The starting design is a nanobody (VHH) modelled against a DUF4160 domain-containing protein from Bacillota, with all three CDR loops resting on a patch of strands, loops and helix.

Target sequence: MPQVFKIGAYWVYFWSNENDPLEPVHVHVSEGKPVKNATKIWITCRGKCYLAHNNSNIPKIALKNIMRIIEARSDEVIVKWQAYFGKVDFYF

Starting design: EVQLVESGGGLVQPGRSLTLSCAASGFDLDIYIMGWYRQAPGKQRELVAAIVDDMTKYADSVKGRFTISRDNAKNSIYLQMNSLRPEDTALYYCARLDFTYSADEIAYWGQGTQVTVSS

This is the structural model for those sequences.
Amino acid sequence: MPQVFKIGAYWVYFWSNENDPLEPVHVHVSEGKPVKNATKIWITCRGKCYLAHNNSNIPKIALKNIMRIIEARSDEVIVKWQAYFGKVDFYF
Amino acid sequence: EVQLVESGGGLVQPGRSLTLSCAASGFDLDIYIMGWYRQAPGKQRELVAAIVDDMTKYADSVKGRFTISRDNAKNSIYLQMNSLRPEDTALYYCARLDFTYSADEIAYWGQGTQVTVSS
Repeated sequence: MPQVFKIGAYWVYFWSNENDPLEPVHVHVSEGKPVKNATKIWITCRGKCYLAHNNSNIPKIALKNIMRIIEARSDEVIVKWQAYFGKVDFYF
Repeated sequence: EVQLVESGGGLVQPGRSLTLSCAASGFDLDIYIMGWYRQAPGKQRELVAAIVDDMTKYADSVKGRFTISRDNAKNSIYLQMNSLRPEDTALYYCARLDFTYSADEIAYWGQGTQVTVSS
């Protein structure tokens, strides 16, 4: 499970074995250790974030701040995704 | 509480234009994928258009005729429908998309606004 980076107590990561069928680029965010149903965020081809769901119930202010940080560092997400899966796709 | 309220439907003649509106409440739409679905009688709901940030996608059947747009200050999305055809007749729904779940399993729909294109 590749961890991309941390934001305070929050882990930003994706699952390396989610590849059949391979989804567009996304990350999960959890407070502490990774869990399967953690908040899911899609990444656009321009490196913007949009929320799939907030199943971890991250507070609204913290969630918006986390998404801004992920947008600023989206190149790291995309590079690591490409390295693990060999391709990238985006819904947008 | 999440609410989506569509408006702007009606009866129009073929070749005319119509603008649909969707007002969102209970969430900030600027971090979600928003879109329009439609359902014609006897057919499944289909995605018509989707928007996130300034990026858009359209069904092939409406490309070049329909334009989705967003106004974050009004927490609203719009669908400009030009060159309307009888096959565009449908109940139009505003939706908050997540693409993780099928459209049938998502509870974030409006009530719909009817568009009827007829001579």

Every structure and binding outcome described here is computed rather than measured. Residues are numbered sequentially along each chain, not by an antibody scheme.

CDR1 lies against the target's strand residues Tyr50 and Leu51, and its Asp28 forms salt bridges with the target's helical Lys60 and Lys64. CDR2 meets target Arg46, Tyr50, Tyr91 and Phe92, while CDR3 reaches target Trp42 and Tyr91.

Step 1. How do I31L, I33L and A107L together affect affinity? In CDR1, Ile31 makes a backbone-to-backbone hydrogen bond with target Leu51 and touches Met67, while binder Ile33 rests on target Tyr50 and Phe92. Ala107 in CDR3 has no stable contact.

Prediction: Affinity increases, and this variant becomes the current lead. Leu31 keeps the old contacts and adds packing against target Leu51 and Lys64, Leu33 keeps the same partners, and Leu107 stays unengaged. Binder Phe99 gains contact with target Phe92. Leucine may fit this surface better, but no single substitution can be credited.

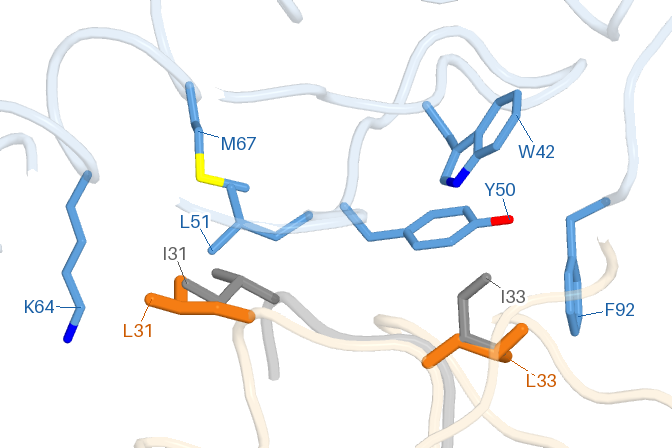
I31L and I33L near target Tyr50, Leu51, Lys64, Met67 and Phe92, with old side chains gray, new ones orange and target residues blue. Here and below, any dashes link polar atoms that lie close in one sampled model; the text counts only contacts that most of the models share.

Step 2. Would you keep or drop Y32L, which replaces a CDR1 tyrosine lying against target Leu51?

Prediction: Drop it; modelled binding suffers badly. The binder can no longer be placed reliably, so its contacts are unknown. The aromatic ring may support the loop as well as covering the target's leucine.

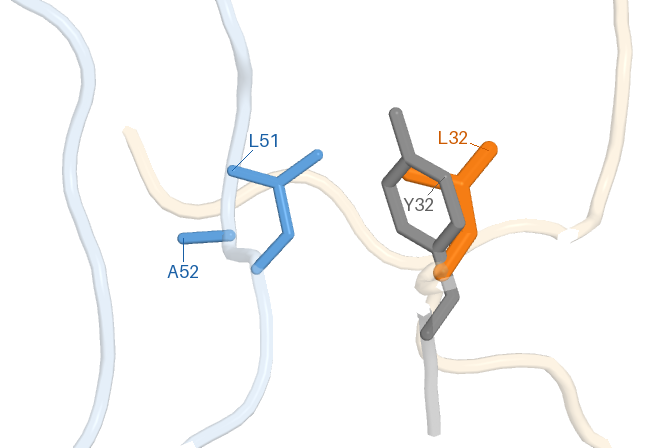
Y32L beside target Leu51 and Ala52.

Step 3. Is Y32V with T100L a gain, a loss or a wash? Binder Tyr32 touches target Leu51, and Thr100 in CDR3 touches target Trp42.

Prediction: A large loss, again without a dependable pose. This fits a need for the ring at position 32, although T100L may contribute.

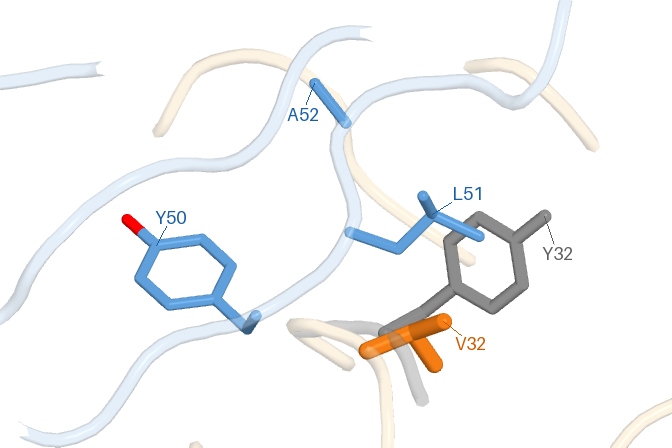
Y32V beside target Tyr50, Leu51 and Ala52.

Step 4. Would you expect L33R to bind less well than the current lead, whose Leu33 sits on target Tyr50 and Phe92?

Prediction: Yes, weaker binding is expected. Arg33 reaches the same rings, but binder Phe99 loses target Phe92. A charged group probably suits this aromatic patch less than a compact hydrophobic one.

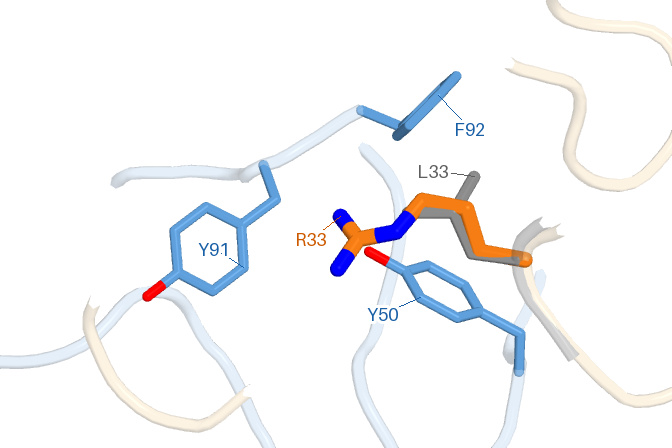
L33R near target Tyr50, Tyr91 and Phe92.

Step 5. Is binding tighter, looser or the same with L31Q? Binder Leu31 bonds to the backbone of target Leu51 and nestles among Leu51, Lys64 and Met67.

Prediction: Much looser, with no trustworthy placement of the binder. Glutamine could make the same backbone bond, so the likely problem is its polar amide in a largely nonpolar spot.

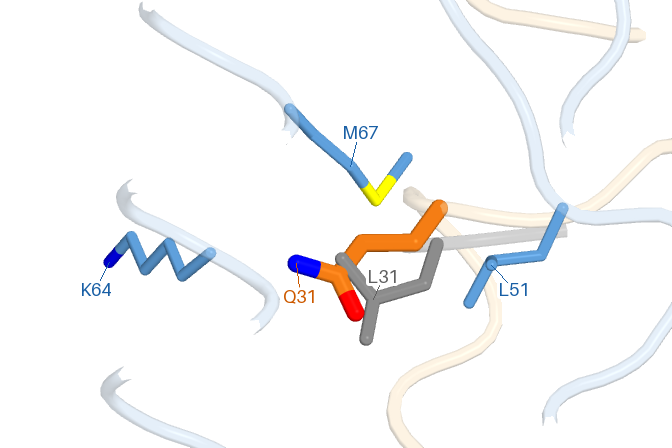
L31Q among target Leu51, Lys64 and Met67.

Step 6. Does binding rise after F99I? This CDR3 phenylalanine currently leans on target Tyr91 and Phe92.

Prediction: Yes, computed binding rises, and F99I joins the current lead. Ile99 packs against target Trp42 and Tyr91 and makes a backbone hydrogen bond to Trp42. Binder Thr100 and Ser102 add backbone hydrogen bonds to target Lys40 and Glu23, respectively. Binder Asp30 gains a salt bridge to target Lys64, while binder Asp28 loses its bridge to Lys60. The smaller side chain seems to let CDR3 settle against the target.

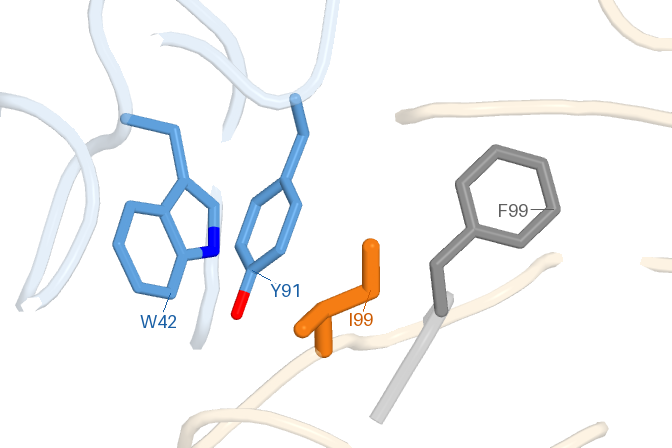
F99I near target Trp42 and Tyr91, with the old binder laid onto the new pose.

Step 7. What do L33W and I99W do to affinity? Binder Leu33 contacts target Tyr50 and Phe92, and binder Ile99 engages target Trp42 and Tyr91.

Prediction: Affinity decreases sharply, and no convincing complex emerges. Tryptophan is probably too bulky at one or both positions.

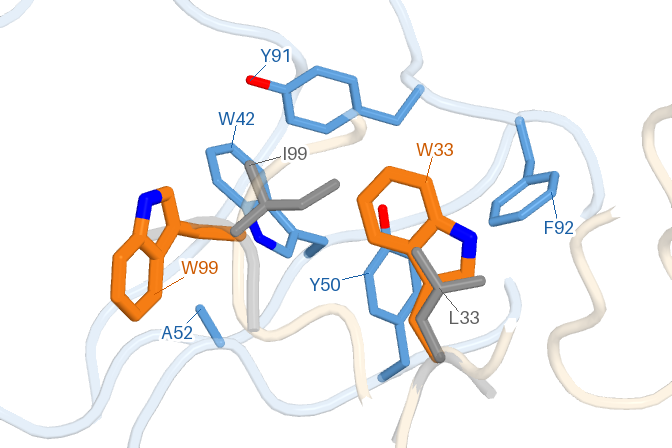
L33W and I99W among target Trp42, Tyr50, Tyr91 and Phe92.

Step 8. Would you keep or drop the combination of D53I, D54E and S102Y? In CDR2, Asp53 touches target Lys48 and Asp54 forms a salt bridge with target Arg46. Binder Ser102 has a backbone hydrogen bond to target Glu23.

Prediction: Drop it; modelled binding suffers greatly. Ile53 still touches target Lys48, but Glu54 and Tyr102 hold no lasting contact. The binder also loses Met55's packing on Arg46, Ile99's bond to Trp42 and Asp30's bridge to Lys64, though Asp28 regains target Lys60. The larger residues at 54 and 102 may disrupt closely spaced polar contacts, but neither is tested alone.

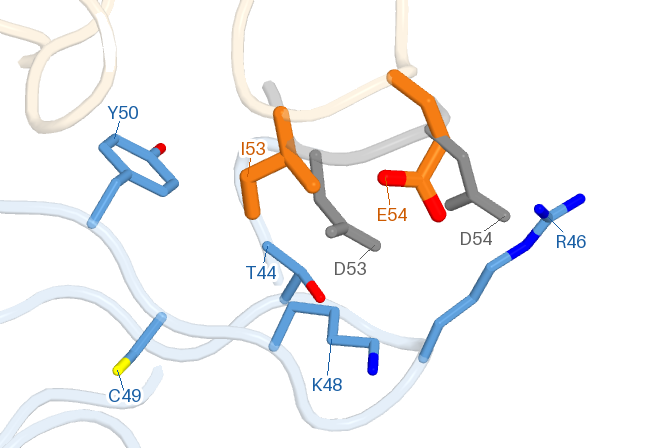
D53I and D54E near target Arg46, Lys48 and Tyr50.

Step 9. Is S102G by itself a gain, a loss or a wash? The binder's serine engages target Glu23 through a backbone hydrogen bond.

Prediction: A loss. Gly102 only grazes target Glu23 and Tyr91, and the binder trades Asp30's bridge to Lys64 for Asp28's bridge to Lys60. Glycine may leave CDR3 too flexible.

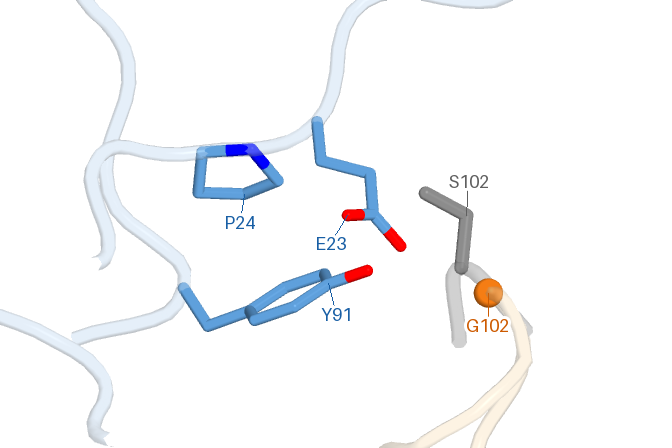
S102G near target Glu23, Pro24 and Tyr91.

Step 10. Would you anticipate weaker binding from the reversion L31I? Binder Leu31 has its backbone bond to target Leu51 and packs against Leu51, Lys64 and Met67.

Prediction: No, comparable binding is anticipated, and the current lead keeps leucine. Ile31 retains everything except the packing against target Leu51. Either hydrophobic isomer seems adequate here.

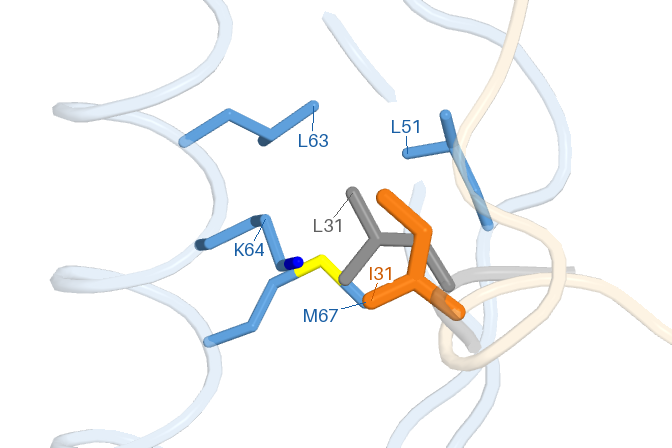
L31I among target Leu51, Leu63, Lys64 and Met67.

Step 11. What is your verdict on K57R: tighter, looser or the same? Lys57 in CDR2 hydrogen-bonds to the backbone of target Tyr91 and lies along Phe92.

Prediction: Looser. Arg57 stays on target Phe92 but loses the hydrogen bond, and binder Asp28's added packing and salt bridge with target Lys60 do not compensate. The broad guanidinium group may fit less well than lysine's amine.

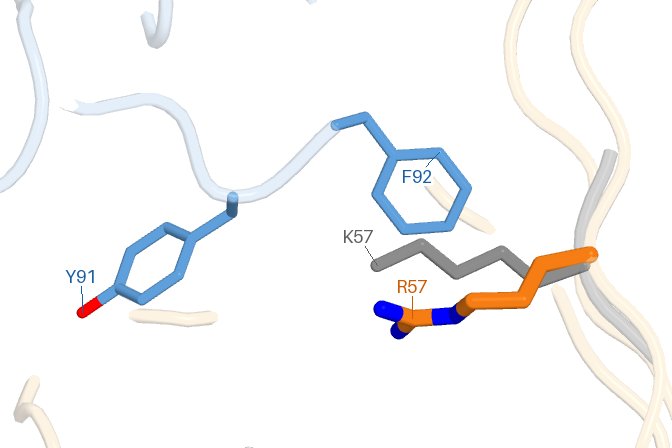
K57R beside target Tyr91 and Phe92.

Step 12. Does binding rise after G26R and L33I? In CDR1, Gly26 has no regular partner, while Leu33 covers target Tyr50 and Phe92.

Prediction: No, it falls steeply. Arg26 finds no partner and Ile33 touches the same rings, so local contacts do not explain the fall. Binder Asp28 regains target Lys60, but CDR3 loses its backbone bonds to target Trp42 and Lys40. Either substitution might shift the loops indirectly.

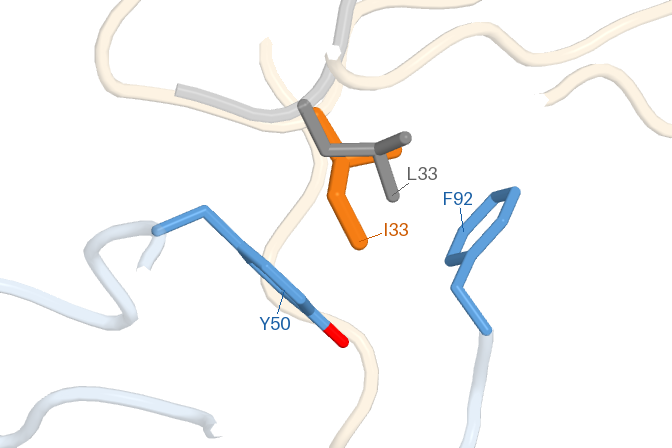
L33I beside target Tyr50 and Phe92.

Step 13. How does affinity respond to D53V with Y101G? Binder Asp53 rests against target Lys48, and Tyr101 in CDR3 only brushes target Glu23, Lys40 and Tyr91.

Prediction: Affinity increases, and both substitutions enter the current lead. Val53 keeps target Lys48, while Gly101 skims the tyrosine's former neighbours plus target Trp42. Binder Thr100 now packs against target His53, and binder Asp28 bridges to target Lys60 and leans on Lys64. Shedding a little-used ring may ease CDR3 into place, or valine may suit the lysine's nonpolar stem; the effects cannot be separated.

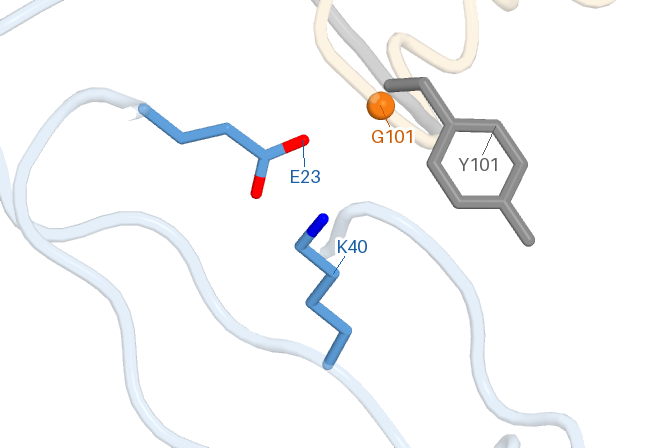
Y101G near target Glu23 and Lys40.

Step 14. Would you keep or drop I99R, T100I and S102G together? The original CDR3 residues make backbone hydrogen bonds to target Trp42, Lys40 and Glu23, respectively, and between them pack against Trp42, Tyr91, His53 and Glu23.

Prediction: Drop them; computed binding is far weaker. Arg99 forms a salt bridge with target Glu23 and keeps Tyr91, Ile100 moves to target Phe92, and Gly102 disengages. Binder Asp98 takes over the bond to target Trp42, binder Met55 swaps target Cys45 for Thr44, and binder Asp28 stops packing against target Lys64. The new salt bridge apparently cannot repay the lost backbone bonds.

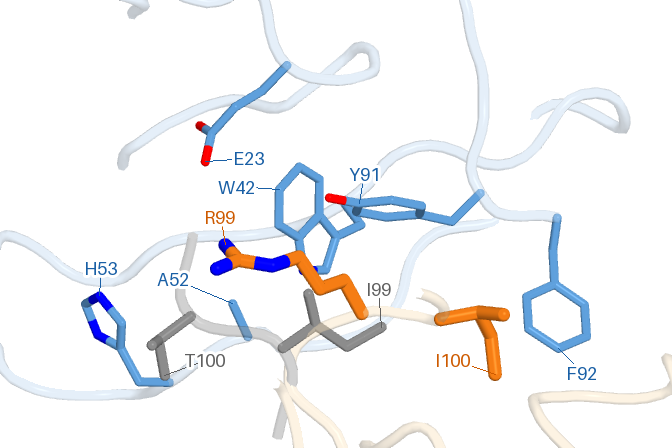
I99R and T100I among target Glu23, Trp42, His53, Tyr91 and Phe92.

Step 15. Is S102G alone a gain, a loss or a wash in the current lead, where Ser102 both bonds to and packs against target Glu23?

Prediction: A loss. Gly102 keeps the backbone bond but not the packing. Together with step 9, this suggests that serine's side chain helps, perhaps by steadying the loop.

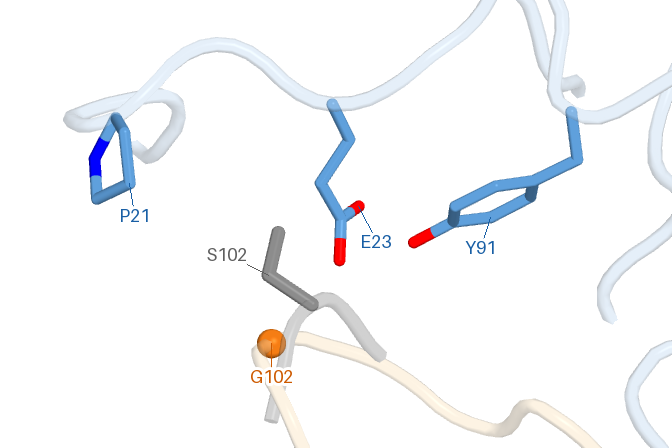
S102G near target Pro21, Glu23 and Tyr91.

Step 16. Would you expect T100I alone to weaken binding? Binder Thr100 makes a backbone hydrogen bond to target Lys40 and touches His53.

Prediction: Yes, much weaker binding is expected. Ile100 leaves those partners for target Phe92, and the bond to target Trp42 passes from binder Ile99 to Asp98. The binder also loses Asp28's packing on Lys64 and Met55's on Cys45. The more hydrophobic side chain may pull CDR3 out of register, which could explain much of step 14.

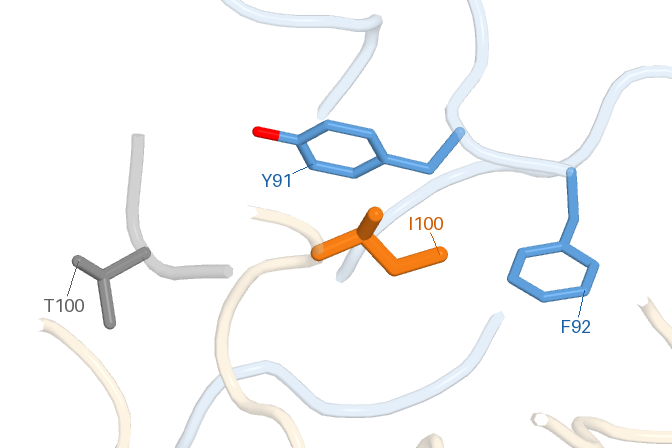
T100I near target Tyr91 and Phe92, with the old binder laid onto the new pose.

The best design overall comes from step 13 and carries I31L, I33L, D53V, F99I, Y101G and A107L. It is predicted to bind far better than the starting design, with a confidently modelled interface.

Final design: EVQLVESGGGLVQPGRSLTLSCAASGFDLDLYLMGWYRQAPGKQRELVAAIVVDMTKYADSVKGRFTISRDNAKNSIYLQMNSLRPEDTALYYCARLDITGSADEILYWGQGTQVTVSS

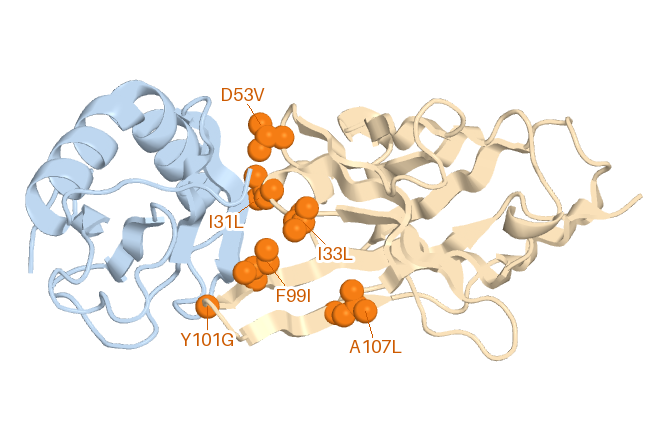
The final complex, with the target pale blue, the binder pale orange and side chains that differ from the start as orange spheres.

Against this target, the predictions favor a hydrophobic CDR1: leucine or isoleucine at 31 beside target Leu51 and Met67, tyrosine at 32, and leucine at 33 against target Tyr50 and Phe92. Around that core, the best design pairs binder Asp28 with target Lys60 and Lys64, and binder Asp54 with target Arg46. CDR2's Val52, Met55 and Lys57 gather on target Phe92, with lysine preferred to arginine at 57.

In CDR3, they favor isoleucine at 99, threonine at 100 and serine at 102, modest side chains that appear to permit backbone bonds to target Trp42, Lys40 and Glu23. They disfavor glutamine at 31, losing the ring at 32, arginine at 33, isoleucine at 100, glycine at 102, and tryptophans placed together at 33 and 99.